Tuning a nanobody against an SCP2 sterol-binding domain

The target is an SCP2 sterol-binding domain-containing protein from Candidatus Binatus sp.: MTAIADMPVRLADGSTSGLASIVQQFLEQQLADSASRRRRAGRLHGRLGLTATDYRASVTVDFRGDQIAVCDGSAEPLDASIAGTYRSLTELLQGRSNPLIEHLRGRLKVTSRLRNLFLPLRVHRLMKLARDGAR

The starting binder is a nanobody (VHH): QVQLQESGGGLVQPGGSLRLSCTASESDFIIFYRGWYRQISGKERELVARINNNSDRTDYSDSVKGRFTITRDNTKNTVYLQMNSLKRGDTAVYYCNANAYNPREKEDIWGQGTQVTVSS

Folding the sequences together gives this model.
């Protein structure tokens, strides 16, 4: 049997917020269904901050190559951040919107450091739905 | 603030079938699991069946495996419990349960309960 590891998405110790759980669950679901997505996720490194501005809640997704960690708060330094209303973030996490388009529309504020300029777009590509039976 | 509307239940003879439904109200909460627990008279509430709202992952108690099937219809935000080959020991109040989240809080939400009685 090949030792192809799952890409675990872990809640960091002490990360108990609902937003951390939501982010962890959506990432895990996308990676569980696709070896291709797990391979792409394994090539990602860096910290992506997500902020639901209307709830004043933030999390950090830390792409480590061999795993993904989600923790409460903004764990500086961030390579990129995405901020917006909870609804706008949820649509993004569901793979229903593009972070660059939503940034231009003013619904999301997307920032990236030059060292990892495309991290938000690469993460978006992981989150695009392969199938959506509910719409 | 998720509300669960249960339906189904009633009186049935041994060997019969019933289907329970549980519909979740619209809210800012995201539900990842929904299912049923039951309370047999004189016993503590126990898991019957549970389904992930976004995948095909299910859990069943050993006492109902092969007889009960949980399914979902996300377009109606509804889960169903098909109960076949019912036995007198399945007589209980069945409670719909949901684990729901928004960015600030996690909620464990329960329906009002539905009586299932298996008797001849």
């Amino acid at each position: 049997m090949t030792a192809i590891a799952d890409m675990p998405v872990r809640l960091a110790d002490g990360s108990t917020s609902g937003l951390a759980s939501i982010v962890q669950q959506f990432l895990e679901q996308q990676l569980a269904d696709s070896a291709s997505r797990r391979r792409r996720a394994g090539r990602l490194h860096g910290r992506l901050g997500l902020t639901a501005t209307d709830y004043r809640a933030s999390v950090t997704v830390d792409f480590r190559g061999d795993q993904i960690a989600v923790c409460d708060g903004s764990a500086e330094p961030l390579d990129a951040s995405i901020a917006g209303t909870y609804r706008s973030l949820t649509e993004l996490l569901q793979g229903r919107s593009n972070p660059l388009i939503e940034h231009l529309r003013g619904r999301l504020k997307v920032t990236s450091r030059l060292r990892n300029l495309f991290l938000p777009l690469r993460v978006h590509r992981l989150m695009k739905l392969a199938r959506d039976g509910a719409r | 603030q998720v509300q669960l509307q249960e339906s189904g239940g009633g009186l049935v003879q041994p060997g019969g079938s019933l289907r329970l439904s549980c519909t979740a109200s619209e809210s800012d909460f995201i539900i990842f699991y929904r299912g049923w627990y039951r309370q047999i008279s004189g016993k503590e509430r126990e898991l019957v069946a549970r389904i992930n709202n976004n995948s095909d992952r299910t859990d069943y108690s050993d006492s109902v495996k092969g007889r009960f099937t949980i399914t979902r219809d996300n377009t109606k935000n509804t889960v169903y419990l098909q109960m076949n080959s019912l036995k007198r020991g399945d007589t209980a109040v069945y409670y719909c349960n949901a684990n729901a989240y928004n960015p600030r809080e996690k909620e464990d939400i329960w329906g009002q309960g539905t009586q299932v009685t298996v008797s001849s």

The site centers on the target helix carrying G18, I22, Q25, F26 and Q29, together with Y86 and T90 on another helical stretch and Y55 in a loop. The nanobody starts out meeting it through CDR1 (D28, I30, F32) and CDR3 (Y101, P103, R104, K106). Numbering is sequential along each chain, not Kabat or IMGT.

All structures and binding outcomes here are predicted, and none is measured. Substitutions are always in the binder, and each mutant is made from and compared with the parent, meaning the best design so far.

1. Predicted affinity after D28E is reduced. In CDR1, D28 hydrogen bonds to target Y55 and, through its backbone, to target Y86. Glutamate keeps only the Y55 bond, and binder K106 also loses its hold on target T16. The charge is the same, so the extra methylene probably fits this spot less well.

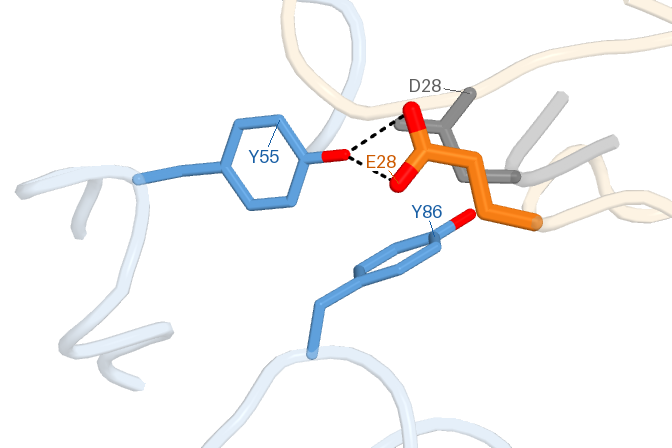
D28E beside target Y55 and Y86, with the old side chain gray, the new one orange and target residues blue. Dashes in these pictures mark polar contacts in a single prediction; some don't hold up in repeat predictions, and the text doesn't count them.

2. For F32L, the computed call is weaker binding than the parent. The CDR1 phenylalanine lies against target I22, Q25, F26 and Q29, whereas leucine reaches only Q25 and F26. Contacts elsewhere shift both ways: binder N52 gains a hydrogen bond to target Q29, for instance, while binder D28 loses its bond to target Y86. A broad ring seems to cover this helix face better.

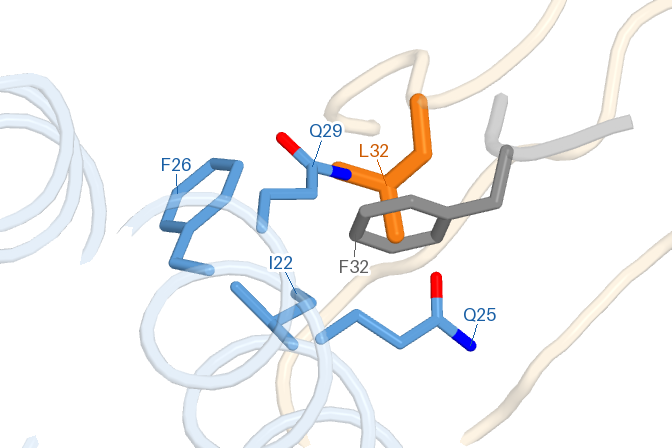
F32L with target I22, Q25, F26 and Q29.

3. The E105G mutant is predicted to bind better, and becomes the parent. This CDR3 position only grazes target G18 before and after, and binder K106 actually loses its contacts with target T16. The contacts don't explain the gain, though added loop flexibility or removal of the charge might.

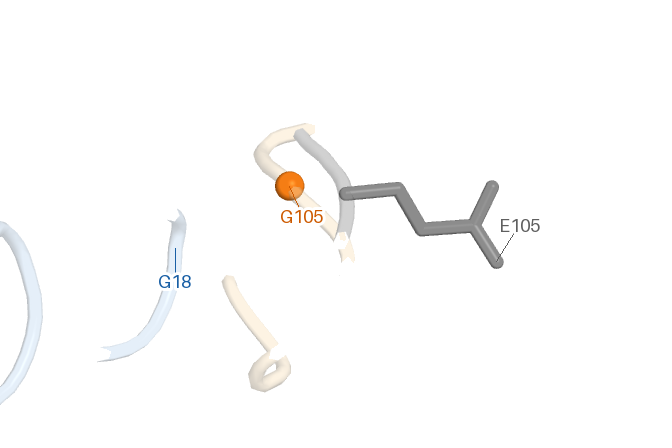
E105G near target G18.

4. R104G: modelled binding deteriorates sharply. The CDR3 arginine rests against target Y55, while glycine gives that up and merely brushes target G18. Losing the side chain likely costs packing against the ring, and a second glycine beside binder G105 may leave the loop too floppy.

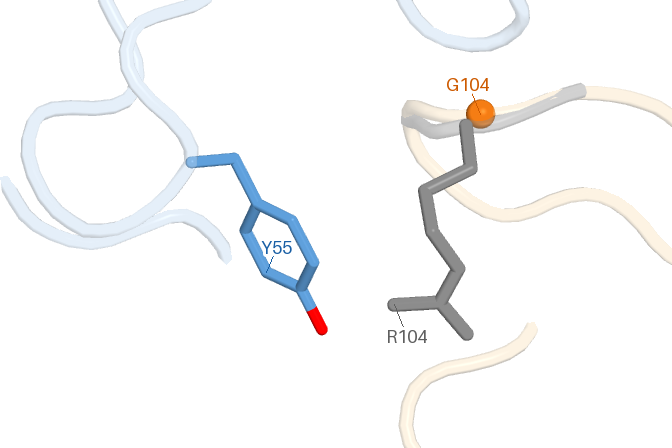
R104G beside target Y55.

5. Expected affinity after D28V is greatly reduced. The parent's aspartate bonds to target Y55 and Y86, but the mutant has no reliable pose to compare. Valine's side chain cannot hydrogen bond and its branching could disturb CDR1, though both explanations are guesses.

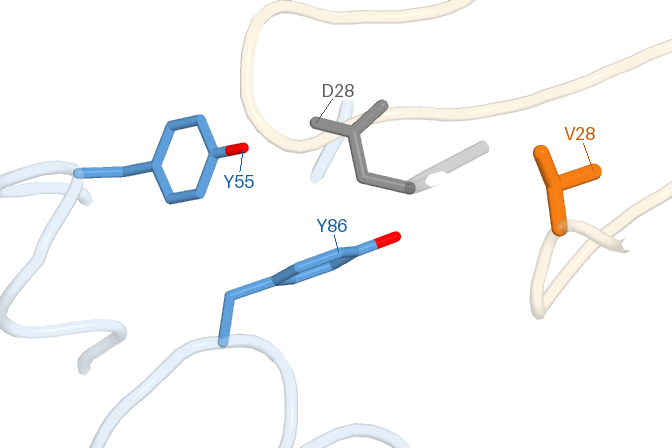
D28V laid onto the parent's pose, with target Y55 and Y86.

6. With F32T, the prediction is weakened binding. Threonine keeps packing against target Q25 and F26 and adds hydrogen bonds to Q25 and, through its backbone, Q29. Binder I30 and N54 gain contacts too. Like leucine, however, threonine loses the packing on target I22 and Q29, and the new bonds apparently don't repay that.

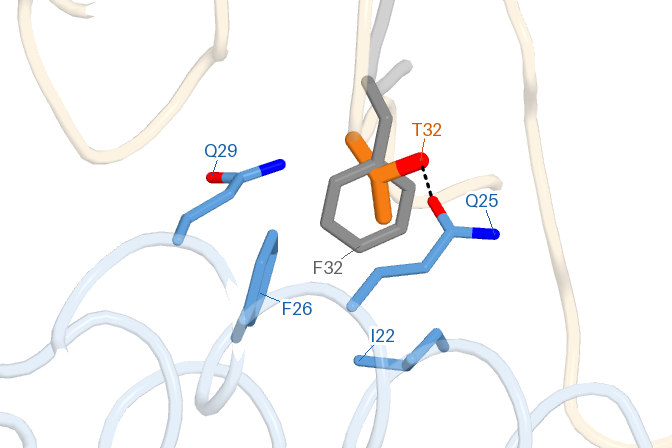
F32T with target I22, Q25, F26 and Q29.

7. The mutant combining F32K, Y101W and R104K is predicted to bind far worse. In the parent, F32 and Y101 both cover target I22 and Q25, and R104 leans on target Y55. The mutant cannot be placed with confidence. A charge on the helix face or a bulkier ring could be responsible, but neither is tested alone.

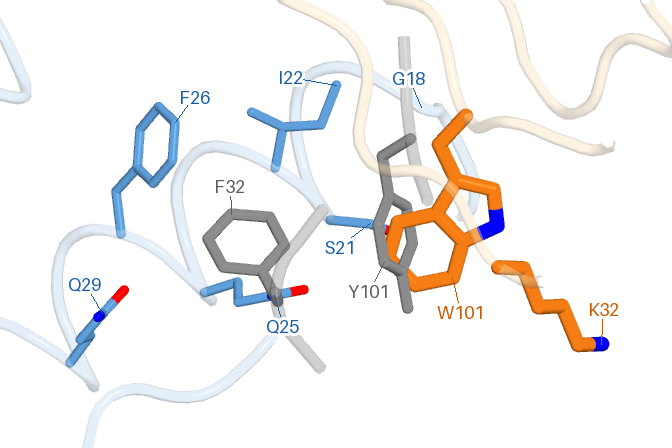
Y101W and F32K with target G18, S21, I22, Q25, F26 and Q29.

8. D28R: computed binding falls steeply. The short acid that bonds to target Y55 becomes a long, positively charged side chain. That plausibly fits badly beside target Y55 and Y86, although no trustworthy pose emerges to show how.

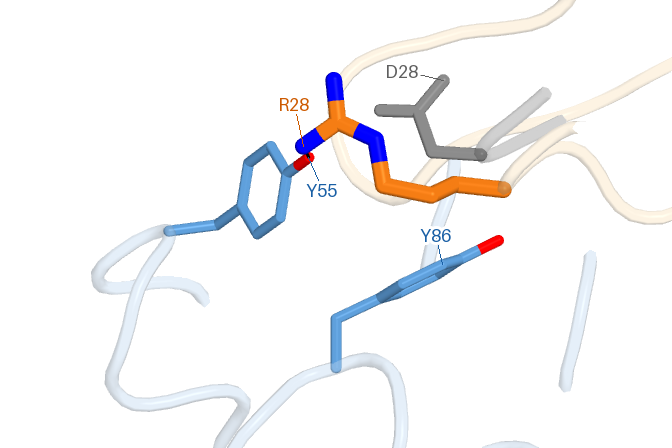
D28R beside target Y55 and Y86.

9. Predicted affinity after I30Y, R57Y and Y101L is much lower. In the parent, I30 sits against target F26 and T90, Y101 lies along the target helix and hydrogen bonds to its Q25, and R57 in CDR2 skims target A32 and D33. The mutant's placement is uncertain, so crowding at binder position 30 and loss of the ring at 101 are only possibilities.

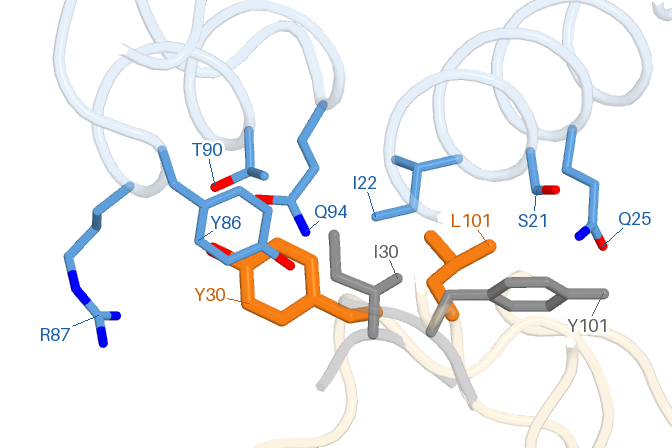
I30Y and Y101L laid onto the parent's pose, with target residues including I22, Q25, Y86 and T90.

10. For I30L, F32H and N102K together, the computed call is much weaker binding. They reshape two CDR1 side chains that meet target F26 and put a charge in CDR3, where N102 lightly touches target G18, L19, I22 and Y86. Extra polarity may suit this largely hydrophobic patch poorly, but there is no dependable pose to check.

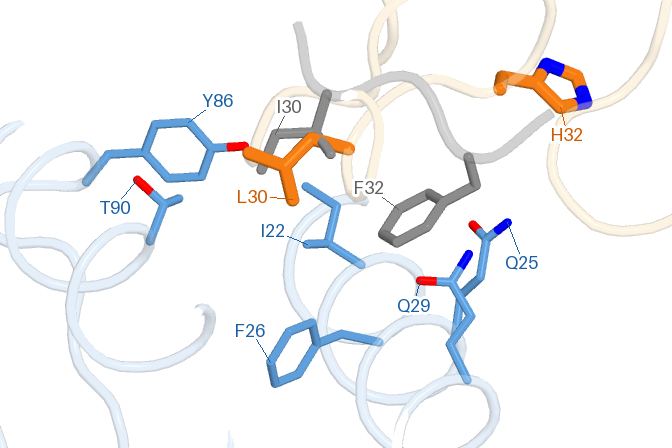
I30L and F32H with target I22, Q25, F26, Q29, Y86 and T90.

11. The mutant carrying I30M, R57K and R104Q is expected to bind far worse. Yet M30 still contacts target F26 and T90, Q104 still contacts target Y55, and position 57 loses only a faint touch on target A32 and D33. The contacts don't account for so large a drop.

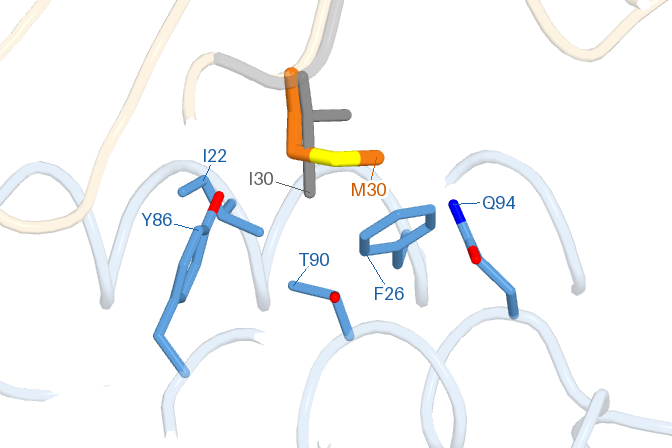
I30M with target I22, F26, Y86, T90 and Q94.

12. D28K, I30T and F32R: modelled binding deteriorates badly. The parent uses these CDR1 residues to engage target Y55, Y86, T90 and the helix around F26, and the mutant finds no convincing pose. Two new positive charges and less hydrophobic surface are a likely combined cause.

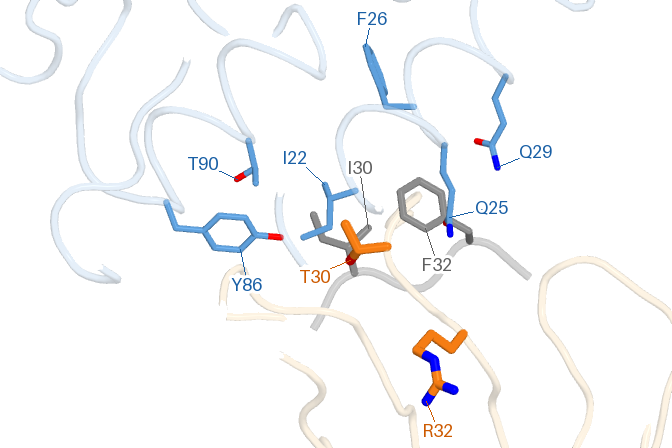
I30T and F32R with target I22, Q25, F26, Q29, Y86 and T90.

13. Predicted affinity after R104I is improved, so it joins E105G in the parent. Isoleucine lies against target Y55, as arginine does. Taken with the glycine result, this suggests that the position benefits from a substantial side chain but has no need of a positive charge.

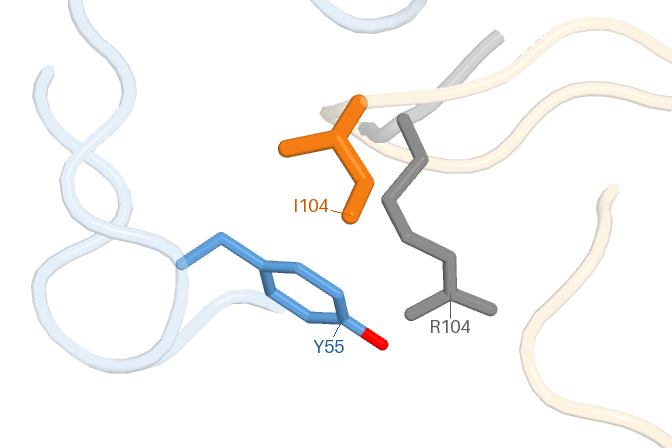
R104I beside target Y55.

14. For N52Q, N54Y and P103Y, the computed call is stronger binding, and all three are carried forward. In CDR2, position 52 goes from no stable contact to packing against target Q29. N54 only grazes that same glutamine, whereas Y54 bonds to it through the backbone, packs against target F26, Q94 and L129, and hydrogen bonds to Q94. Binder F32, N53 and S55 also gain contacts with target Q29. In CDR3, Y103 keeps proline's backbone bonds to target G18 and L19 and its packing on target Y55 and Y86. Meanwhile binder D28 and I104 lose their contacts with target Y55, and binder Y101 its bond to target Q25. The wider CDR2 footprint may explain the gain, but no substitution is isolated.

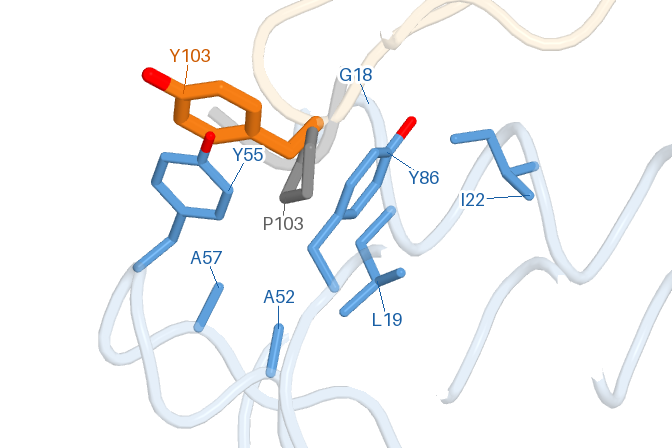
P103Y with target residues including G18, L19, Y55 and Y86.

15. The mutant with D28I, Q52S and Y103I is predicted to bind worse. I28 keeps the backbone bond to target Y86, and S52 trades packing on target Q29 for a hydrogen bond. I103 still meets target G18, Y55 and Y86 but loses the backbone bond to L19. Binder F32 and N53 lose their bonds to target Q29, as does binder R57 to target A32, so a thinner hydrogen bond network may be the cost.

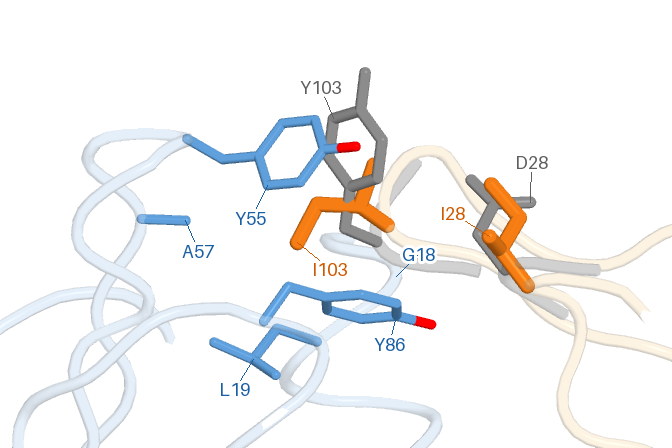
Y103I and D28I with target G18, L19, Y55, A57 and Y86.

16. F32L, now in the current parent: computed binding declines. Leucine keeps the backbone bond to target Q29 but again packs only against Q25 and F26. Binder I30 picks up target I22 and binder Y33 bonds to target Q25, apparently without making up for the ring.

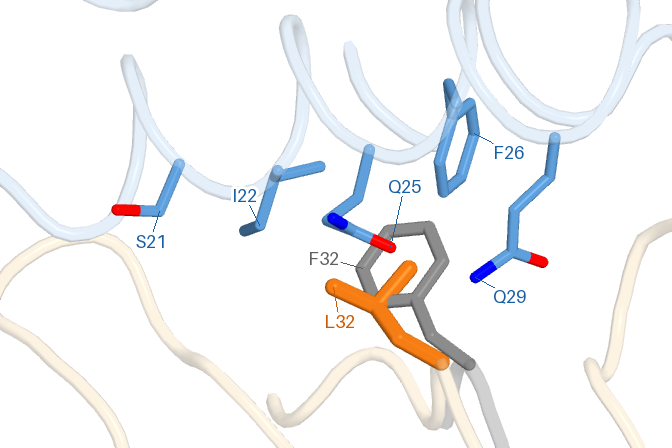
F32L with target S21, I22, Q25, F26 and Q29.

17. Predicted affinity after Y54F is about unchanged, and the parent keeps Y54. Phenylalanine retains the packing on target F26 and the backbone bond to target Q29, but loses target Q94 and L129. Binder R57 gains a salt bridge with target D33. Either the lost contacts matter little or the new bridge offsets them.

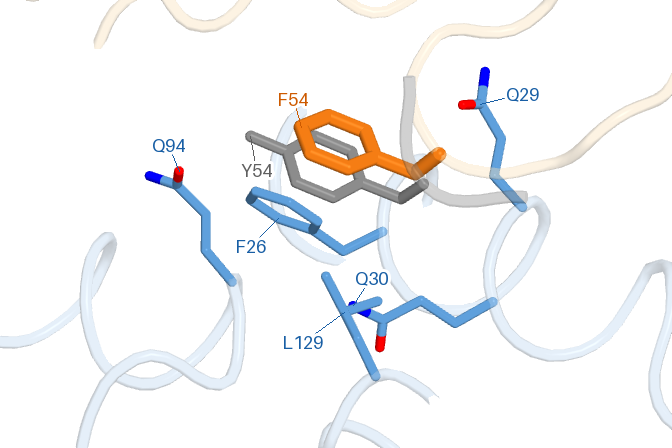
Y54F with target F26, Q29, Q30, Q94 and L129.

The best design carries N52Q, N54Y, P103Y, R104I and E105G. Its interface is modelled with confidence, and it is predicted to bind far better than the start: QVQLQESGGGLVQPGGSLRLSCTASESDFIIFYRGWYRQISGKERELVARIQNYSDRTDYSDSVKGRFTITRDNTKNTVYLQMNSLKRGDTAVYYCNANAYNYIGKEDIWGQGTQVTVSS

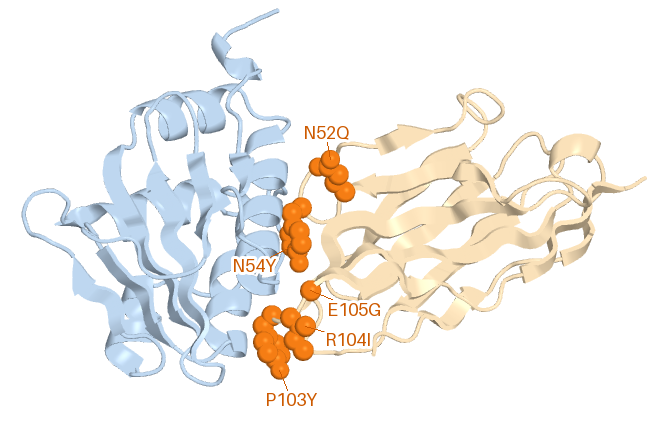
The final complex, with the target pale blue, the binder pale orange and side chains that differ from the start as orange spheres.

The predictions favor a binder that covers the target's I22/F26 helix face with hydrophobic side chains and surrounds it with backbone hydrogen bonds. In CDR1, the clearest preference is phenylalanine at 32, which beats both leucine and threonine. Aspartate at 28 beats glutamate, valine and arginine. I30 on target F26 and T90, and CDR3's Y101 on target S21, I22 and Q25, look worth keeping, though they are changed only in combinations.

In CDR2, the favored design has Q52 against target Q29 and an aromatic ring at 54 against target F26, with tyrosine and phenylalanine about equal. In CDR3, it has Y103 bonded through its backbone to target G18 and L19, isoleucine at 104 and glycine at 105. The support for Q52, Y54 and Y103 comes as a set.

The predictions argue against a smaller side chain at binder position 32, glycine at 104, and added positive charge in CDR1, a penalty isolated only at 28. They also give little reason to trade the F32 ring's packing for extra hydrogen bonds.